# Side-chain substitutions in a minibinder against a JmjC domain protein

The starting design is a helical minibinder of 78 residues, set against a JmjC domain-containing protein from Bacteroidota.

Target sequence: MSTLTAQKQSAYSHLTSIDKRSNLSHRELLAEYIEPGIPVVLTDVARKWGAMGKFTPAFFKKTYGHLTKEIKGQSYTVAEVVDRIMVSSPANPAPYPCNLNIERYFPELMDELKPEIVFGKSDRIKHPLLPKLMLRGTEVYELFLGGNGASFPYLHVDALFLHTQITQLYGAKDFILYSPDQVAYMYPKEENKKVSQVDIFNPNYEKFPLFKKAKSIRVTVEEGETILFPTKWWHTTQIHEPSVSVGRVHLNTWNWADFTQDNYDLRKKNHPAVALATLAYGKVLGRLIDMQEKMSTPA

Starting design: MRSRKIRRLDRALKRFSRKNRGLNKLVVDDIIDELQYDYLYFDNYDYDDHKDVVYSYLPLVSPEVAREMIRAIRRIAR

Predicted starting complex, target first:
């Protein structure tokens, strides 16, 4: 329904790679990346985190190895997952995906993820007037463990049209991205428009001939680096070595309209009055927060 | 095709939806919609993935409903 502005479509046509930046001021982050809707890798965020150097496979095996996770129908301990990721290969891959909510499984580790990035003029996820129901079951902070041979199984756009941050605390992860203006080449599933039908690692060009026109941007996010990418960027990942990552989602003025519209769309069938009330509330709240942001200076 | 445990979870959630009102019912209905969405999104979602979705919503319901939902999840897992 809502489409990209002509201004954003023009910015995407010139983008051939993803910048890696250090010492970026918040004003520069807003003007060069957040407002234009362009991904960026920040090379100096994690260096201040207690998690850097601490969140290793060995640490999770030693300290949290007893925790269990069911992956594709089979139960594993975290210790078993770590043992498998350390020797993982494409021919004998570790169990994947292995993601755990940090606030629920590791609440004592949250202080190790500071200082936080404000990906926007303010952190709207924390806004006191944002109803928790509008975030649904969103896990704001996630830990990802993976080994060589892992790839996320789908090219997709994230839920609720939230923005994405991934920080590599151990090992590297490859990101493959397609700009939002390429949606026609992605062949979104009819029943779920946030998922592409295309297997980009083995594309069926007979079924999906327009995918031949698609232009990916690839970047390796190295240990200690953080990728930020705006909503509606199609993405997936590949892992070629043991990897520990922390993900975080973001909400700001630039995805607010999509976020509130998605809340409406998700509820309109079964709860149409709530859906309409939430949409109206979200529009009013969005204007209020925009005004608050104009009156304050981000830290 | 959905597994037996996933079908049992779906039936339990629909029962919670019918028996609850207000915010609790709204949250249960959001869970049901998300699990249907995830099934379409990830063909290989298993029972544990569905369980994790339910757990992510538990802070949004009353403690009594959360405990009932946890009991149902545990019973199905047996």
């Amino acid at each position: 329904m809502s489409t990209l502005t002509a201004q954003k479509q023009s910015a995407y046509s010139h983008l051939t790679s993803i910048d890696k930046r250090s010492n970026l001021s918040h004003r520069e982050l807003l003007a060069e990346y957040i407002e234009p809707g362009i991904p960026v890798v920040l090379t100096d965020v994690a260096r201040k985190w207690g998690a850097m150097g601490k969140f290793t496979p060995a640490f999770f095996k030693k300290t949290y190895g007893h925790l269990t996770k069911e992956i594709k129908g089979q139960s594993y301990t975290v210790a078993e997952v770590v043992d498998r990721i350390m020797v993982s290969s494409p021919a004998n891959p570790a169990p994947y995906p292995c993601n755990l909510n940090i606030e629920r499984y590791f609440p004592e580790l949250m202080d190790e993820l500071k200082p936080e990035i404000v990906f926007g003029k303010s952190d709207r996820i924390k806004h006191p007037l944002l109803p928790k129901l509008m975030l649904r079951g969103t896990e704001v902070y996630e830990l990802f463990l993976g080994g060589n041979g892992a790839s996320f199984p789908y090219l997709h756009v994230d839920a609720l049209f939230l923005h994405t941050q991934i920080t590599q605390l151990y090992g590297a992860k490859d990101f493959i991205l397609y700009s939002p203006d390429q949606v026609a080449y992605m062949y979104p599933k009819e029943e779920n428009k946030k998922v592409s039908q295309v297997d980009i690692f083995n594309p069926n060009y007979e079924k999906f001939p327009l995918f031949k026109k698609a232009k990916s941007i690839r970047v390796t996010v190295e240990e200690g680096e953080t990728i930020l990418f705006p909503t509606k960027w199609w993405h997936t990942t590949q892992i070629h070595e043991p990897s520990v990552s922390v993900g975080r989602v973001h909400l700001n003025t630039w995805n607010w309209a999509d976020f509130t519209q998605d809340n409406y769309d998700l509820r309109k069938k079964n709860h149409p009055a709530v859906a309409l009330a939430t949409l109206a509330y979200g529009k009013v709240l969005g204007r209020l927060i925009d005004m608050q942001e104009k009156m304050s200076t981000p830290a | 095709m959905r597994s037996r445990k996933i079908r049992r979870l779906d039936r339990a959630l629909k029962r919670f939806s019918r028996k609850n009102r207000g915010l609790n019912k709204l949250v249960v209905d959001d869970i049901i919609d998300e699990l249907q969405y995830d099934y379409l999104y990830f063909d290989n979602y298993d029972y544990d993935d569905h369980k994790d979705v339910v757990y992510s919503y538990l802070p949004l319901v009353s403690p009594e409903v959360a405990r009932e939902m946890i009991r149902a999840i545990r019973r199905i897992a047996r």

All structures and outcomes here are computed predictions, and none has been confirmed by experiment.

The binder's second helix lies along target Leu133, Arg136 and His271. The following loop reaches toward target Tyr154 and Val195, and the third helix runs past target Lys69, Glu70, Arg104 and Gly137.

## 1. Asp30 to Gly

Changing binder Asp30 to Gly is expected to hurt badly. From the second helix, the aspartate forms salt bridges with target Arg136 and Arg267. Glycine has no side chain to offer, and the variant cannot be placed reliably on the target. At this stage Asp30 is the only acidic partner of those arginines, which may explain the loss.

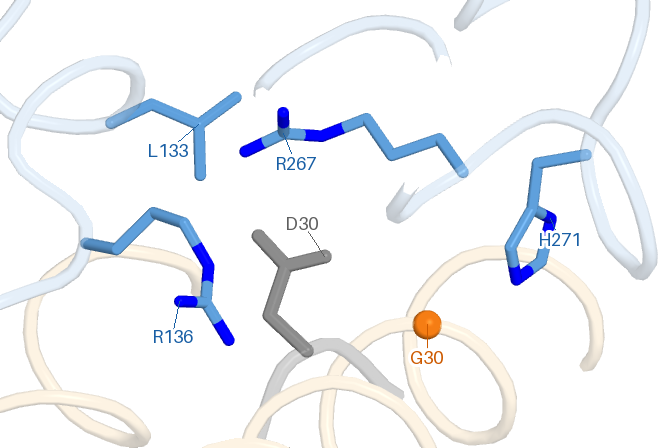
Asp30 to Gly, with the old side chain in gray, the new residue in orange, and target Leu133, Arg136, Arg267 and His271 in blue. Here and below, any dashes link polar atoms that lie close in one sampled model; the text follows the consensus of the predictions, so the two can differ.

## 2. Leu40 to Lys

Binder Leu40 to Lys is expected to make little difference. The leucine, at the end of the second helix, rests against target Glu191. Lysine could in principle pair with that acid but finds no lasting contact, while binder Tyr41 picks up contact with it instead.

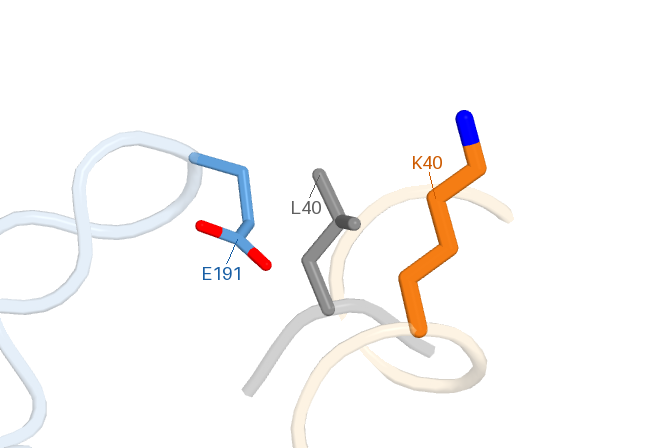
Leu40 to Lys, beside target Glu191.

## 3. Leu26 to Glu

The substitution of binder Leu26 to Glu is expected to hurt severely. This second-helix leucine nestles among target Leu133, His271 and Val274, and with glutamate no dependable binding pose emerges. A charged group is probably costly to bury in such a largely nonpolar patch.

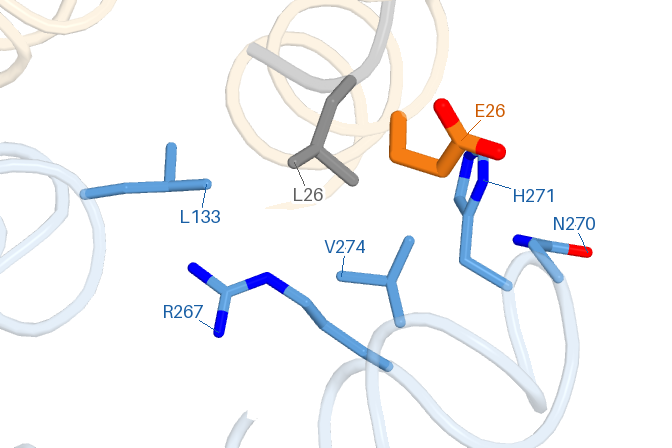
Leu26 to Glu, overlaid on the earlier pose, near target Leu133, His271 and Val274.

## 4. Leu40 to His

With binder Leu40 changed to His, no real change is expected. Histidine leans on target Glu191 much as leucine does, so the contact survives without evident gain.

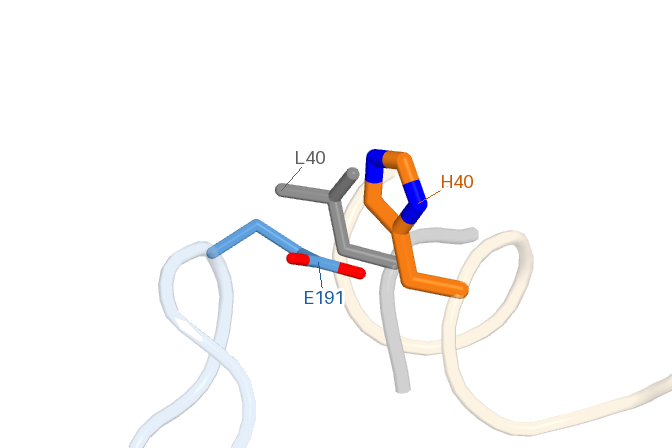
Leu40 to His, beside target Glu191.

## 5. Leu40 to Arg

Binder Leu40 to Arg is expected neither to help nor to hurt. Arginine gives up the contact with target Glu191, and the pose shifts. Binder Lys51 gains a salt bridge with target Glu70, while binder Asp48 and Tyr57 lose hydrogen bonds to the target backbone. Position 40 appears to contribute little, and the starting design remains the best design so far.

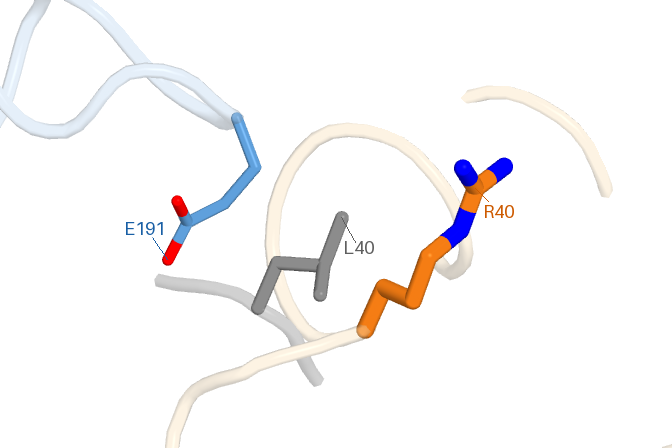
Leu40 to Arg, beside target Glu191.

## 6. Asp33 to Asn, Tyr37 to Thr, Tyr57 to Asp

Together, binder Asp33 to Asn, Tyr37 to Thr and Tyr57 to Asp are expected to hurt greatly. Beforehand, Asp33 only grazes the target, Tyr37 touches target Asn192, and Tyr57 lies against target Arg136 and Gly137, hydrogen bonding to the glycine's backbone. The variant has no reliable pose. Losing two aromatic surfaces is a plausible cause, but no single substitution can be blamed.

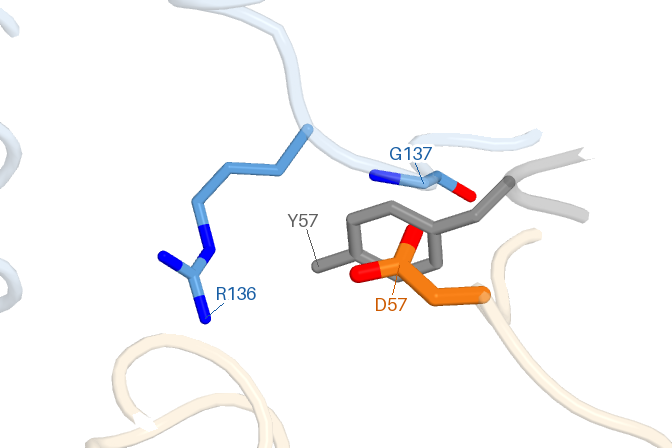
Tyr57 to Asp, overlaid on the earlier pose, with target Arg136 and Gly137.

## 7. Tyr41 to Pro

Changing binder Tyr41 to Pro is expected to help. The tyrosine, in the loop after the second helix, contacts target Asn192 and Val195, whereas proline only brushes target Tyr154 and Glu191. The binder shifts, and target Arg136 trades its salt bridge with binder Asp30 for bridges with binder Glu34 and Asp38.

Proline restricts the backbone, so the benefit may come from a loop shape that seats the helix differently. This variant becomes the best design so far.

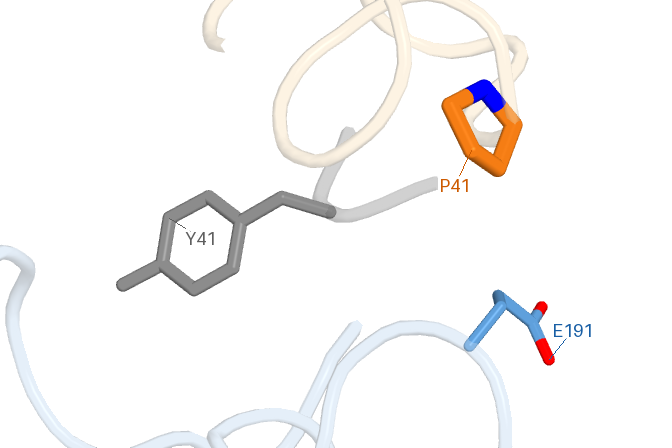
Tyr41 to Pro near target Glu191, with the old binder overlaid on the new pose.

## 8. Asp43 to Leu, Asp49 to Gln, Asp52 to Ala

The combination of binder Asp43 to Leu, Asp49 to Gln and Asp52 to Ala is expected to hurt. In the loop, Asp43 hydrogen bonds to target Tyr154. On the third helix, Asp49 pairs with target Lys69, while Asp52 pairs with target Arg104 and hydrogen bonds to target Tyr105. The replacements make faint contact at most, and the pose moves. As a group, these acids seem to suit their basic and polar neighbours.

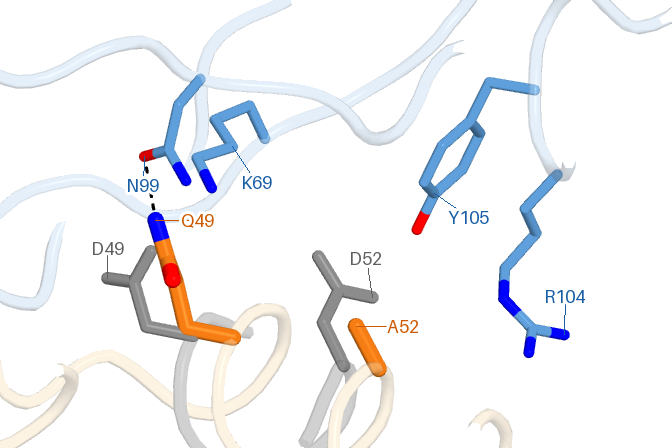
Asp52 to Ala and Asp49 to Gln, with target Lys69, Asn99, Arg104 and Tyr105.

## 9. Lys5 to Arg, Asp33 to Ile, Glu34 to Gln

Little net effect is expected from binder Lys5 to Arg, Asp33 to Ile and Glu34 to Gln. Arginine preserves the first helix's salt bridge with target Glu70. Isoleucine fits against target Leu266, which the aspartate hardly reaches, and glutamine stays against target Arg136 but loses the salt bridge. Gain and loss may cancel, and these substitutions are not kept.

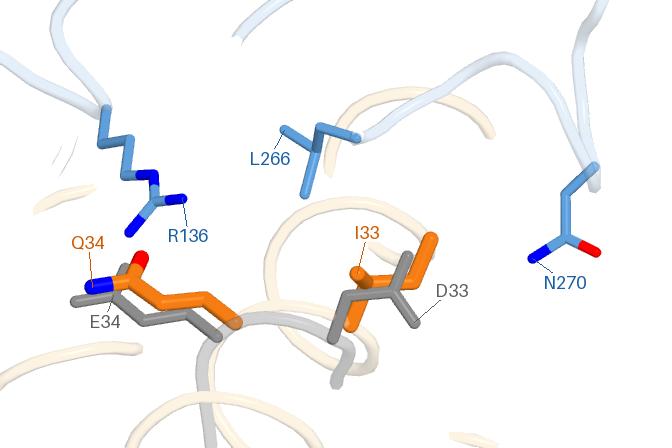
Glu34 to Gln and Asp33 to Ile, with target Arg136, Leu266 and Asn270.

## 10. Asp29 to Thr, Asp46 to His, Ser56 to Asp

Binder Asp29 to Thr, Asp46 to His and Ser56 to Asp are jointly expected to hurt a great deal. Threonine retains the hydrogen bond to target His271, but histidine loses the loop's hydrogen bonds to the backbone of target Lys72 and Gly73. Where Ser56 makes only light contact, aspartate pairs with target Arg104 yet sits near the like charge of target Glu139. The pose shifts, and both lost bonds and repulsion could contribute.

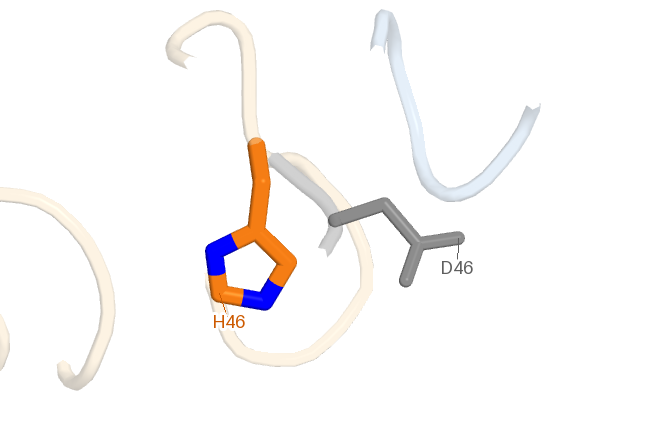
Asp46 to His, with the old binder overlaid on the new pose and no target residue near enough to draw.

## 11. Lys25 to Leu, Asp29 to Leu, Phe42 to Val

Making binder Lys25 to Leu, Asp29 to Leu and Phe42 to Val at once is expected to hurt sharply. Position 25 loses touch with target His271, and position 29 still touches that histidine but no longer hydrogen bonds to it. Valine keeps none of the phenylalanine's contacts with target Tyr154, Lys189 and Val195. Binder Asp38 also loses its salt bridge with target Arg136, so the damage has several possible sources.

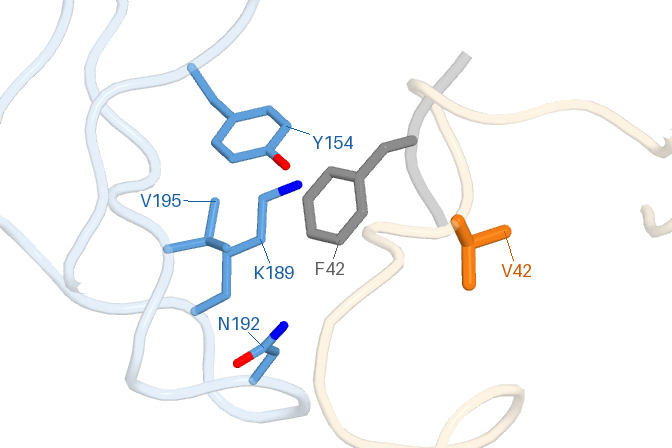
Phe42 to Val, with target Tyr154, Lys189, Asn192 and Val195.

## 12. Ser56 to Arg

Binder Ser56 to Arg is expected to help. From the third helix, serine scarcely reaches the target loop running from Arg136 to Glu139, while the longer arginine hydrogen bonds to the backbone of target Arg136. Its reach, and a positive charge near target Glu139, may explain the gain. Elsewhere, binder Val27 and Asp30 replace binder Leu26 against target Leu133. Arg56 joins Pro41 in the best design so far.

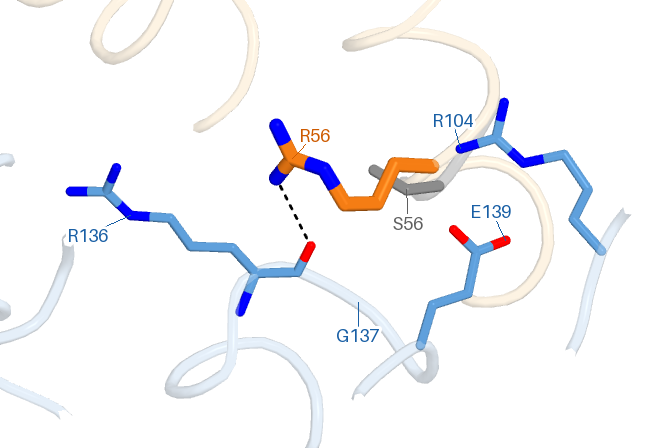
Ser56 to Arg, with target Arg104, Arg136, Gly137 and Glu139.

## 13. Tyr57 to Lys

Changing binder Tyr57 to Lys is expected to hurt badly. The ring lies against target Leu133 and Arg136. Lysine still touches the arginine and even hydrogen bonds to its backbone, but loses the leucine, and binder Gln36 and Tyr37 lose hydrogen bonds to target Asn270. This site probably prefers a broad aromatic surface to a flexible, charged chain.

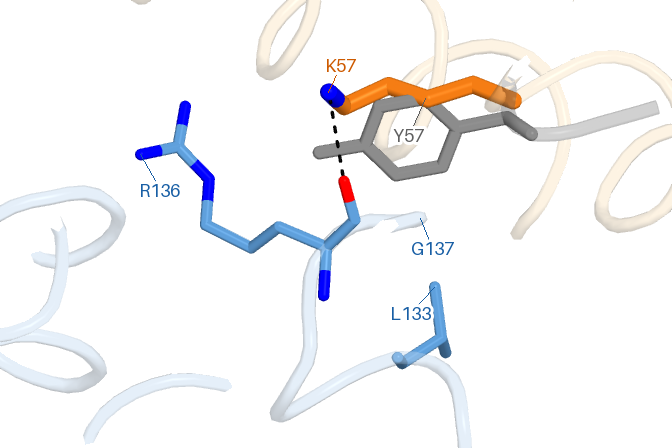
Tyr57 to Lys, with target Leu133, Arg136 and Gly137.

## 14. Asp48 to Lys

The charge reversal of binder Asp48 to Lys is expected to hurt severely. This third-helix aspartate sits close to target Glu70, so a positive charge looks attractive. Yet lysine touches the glutamate without forming a salt bridge, and the binder shifts. The contacts do not clearly explain so large a loss, although repulsion from neighbouring target Lys69 is possible.

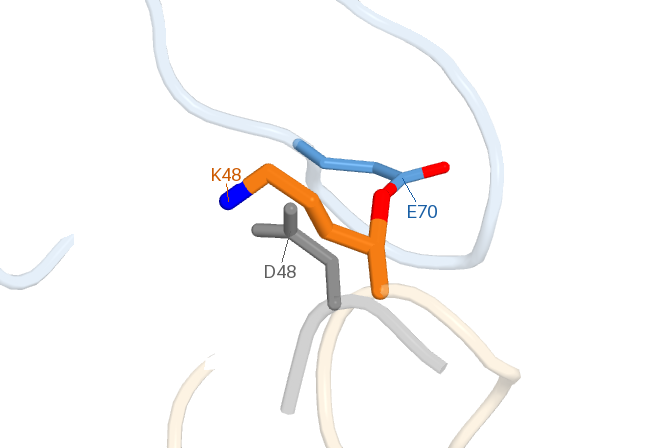
Asp48 to Lys, beside target Glu70.

## 15. Arg56 to Asp

Binder Arg56 to Asp is expected to hurt greatly. The hydrogen bond to the backbone of target Arg136 disappears, aspartate merely skims target Gly137, and the binder adopts a different pose. The comparison with serine and arginine suggests that a short acid lacks both the reach and the hydrogen bond donors suited to this loop.

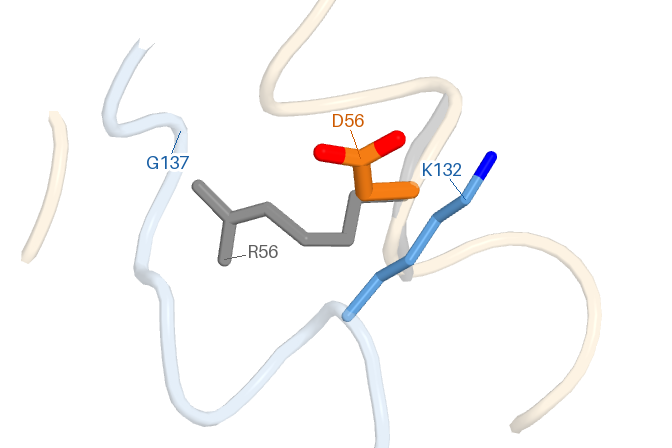
Arg56 to Asp near target Lys132 and Gly137, with the old binder overlaid on the new pose.

## 16. Asp30 to Gly, Asp38 to Asn, Phe42 to Val

Together, binder Asp30 to Gly, Asp38 to Asn and Phe42 to Val are expected to help. Glycine gives up contact with target Leu133 and a salt bridge with target Arg267. Position 38 exchanges its salt bridge with target Arg136 for a backbone hydrogen bond with target Asn192 and a hydrogen bond to target Lys194. Valine keeps contact with target Lys189 and Glu191, though not Asn192. Meanwhile, binder Leu26 returns to target Leu133, and binder Tyr37 gains a hydrogen bond to target Asp262.

All three substitutions are kept, and none can be credited alone. Gly30, so damaging in the starting design, may be tolerable now because binder Glu34 pairs with target Arg136. Val42 also appears in the unfavorable variant 11, which shows why a group's outcome cannot be assigned to each member.

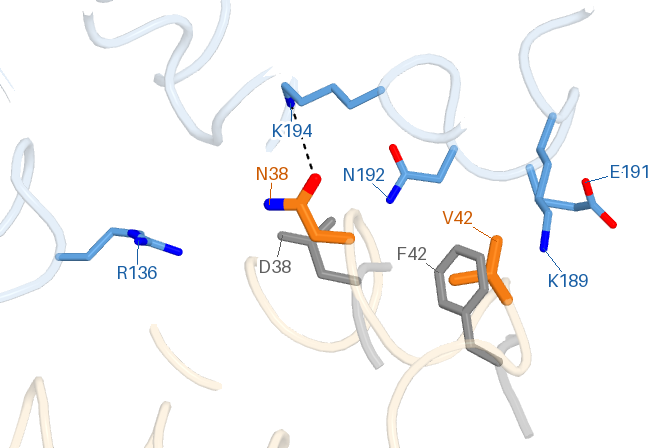
Phe42 to Val and Asp38 to Asn, with target Arg136, Lys189, Glu191, Asn192 and Lys194.

## The resulting design and the target's preferences

The best design overall is variant 16, carrying Gly30, Asn38, Pro41, Val42 and Arg56. It is predicted to be far better than the start, and its interface is modelled with confidence.

Final design: MRSRKIRRLDRALKRFSRKNRGLNKLVVDGIIDELQYNYLPVDNYDYDDHKDVVYRYLPLVSPEVAREMIRAIRRIAR

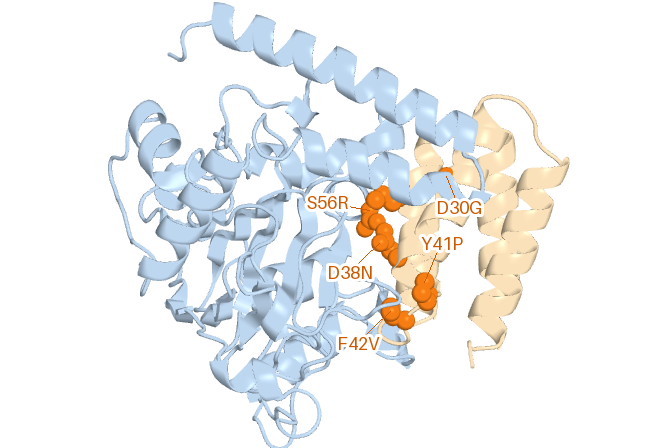
The final complex, with the target in pale blue, the binder in pale orange and the side chains that differ from the start as orange spheres.

The predictions favor a binder that covers the area around target Leu133 with nonpolar and aromatic side chains, here Leu26, Tyr57 and Leu60. They also favor arginine at binder position 56, reaching target Arg136 and Glu139, and proline at binder position 41 in the loop.

Polar contacts complete the modelled interface, though most are not tested singly. Binder Asp29, Asp33 and Gln36 supply hydrogen bonds around target Asn270 and His271. Binder acids Glu34, Asp43, Asp48 and Asp52 pair with target Arg136, Lys189, Lys69 and Arg104, respectively. Binder position 40 accepts every replacement tried.

On the binder, the predictions argue against an acid at position 26 or 56, lysine at 48 or 57, and removing the acids at 43, 49 and 52 together. They also disfavor giving up Asp30 while it is the only acid paired with target Arg136.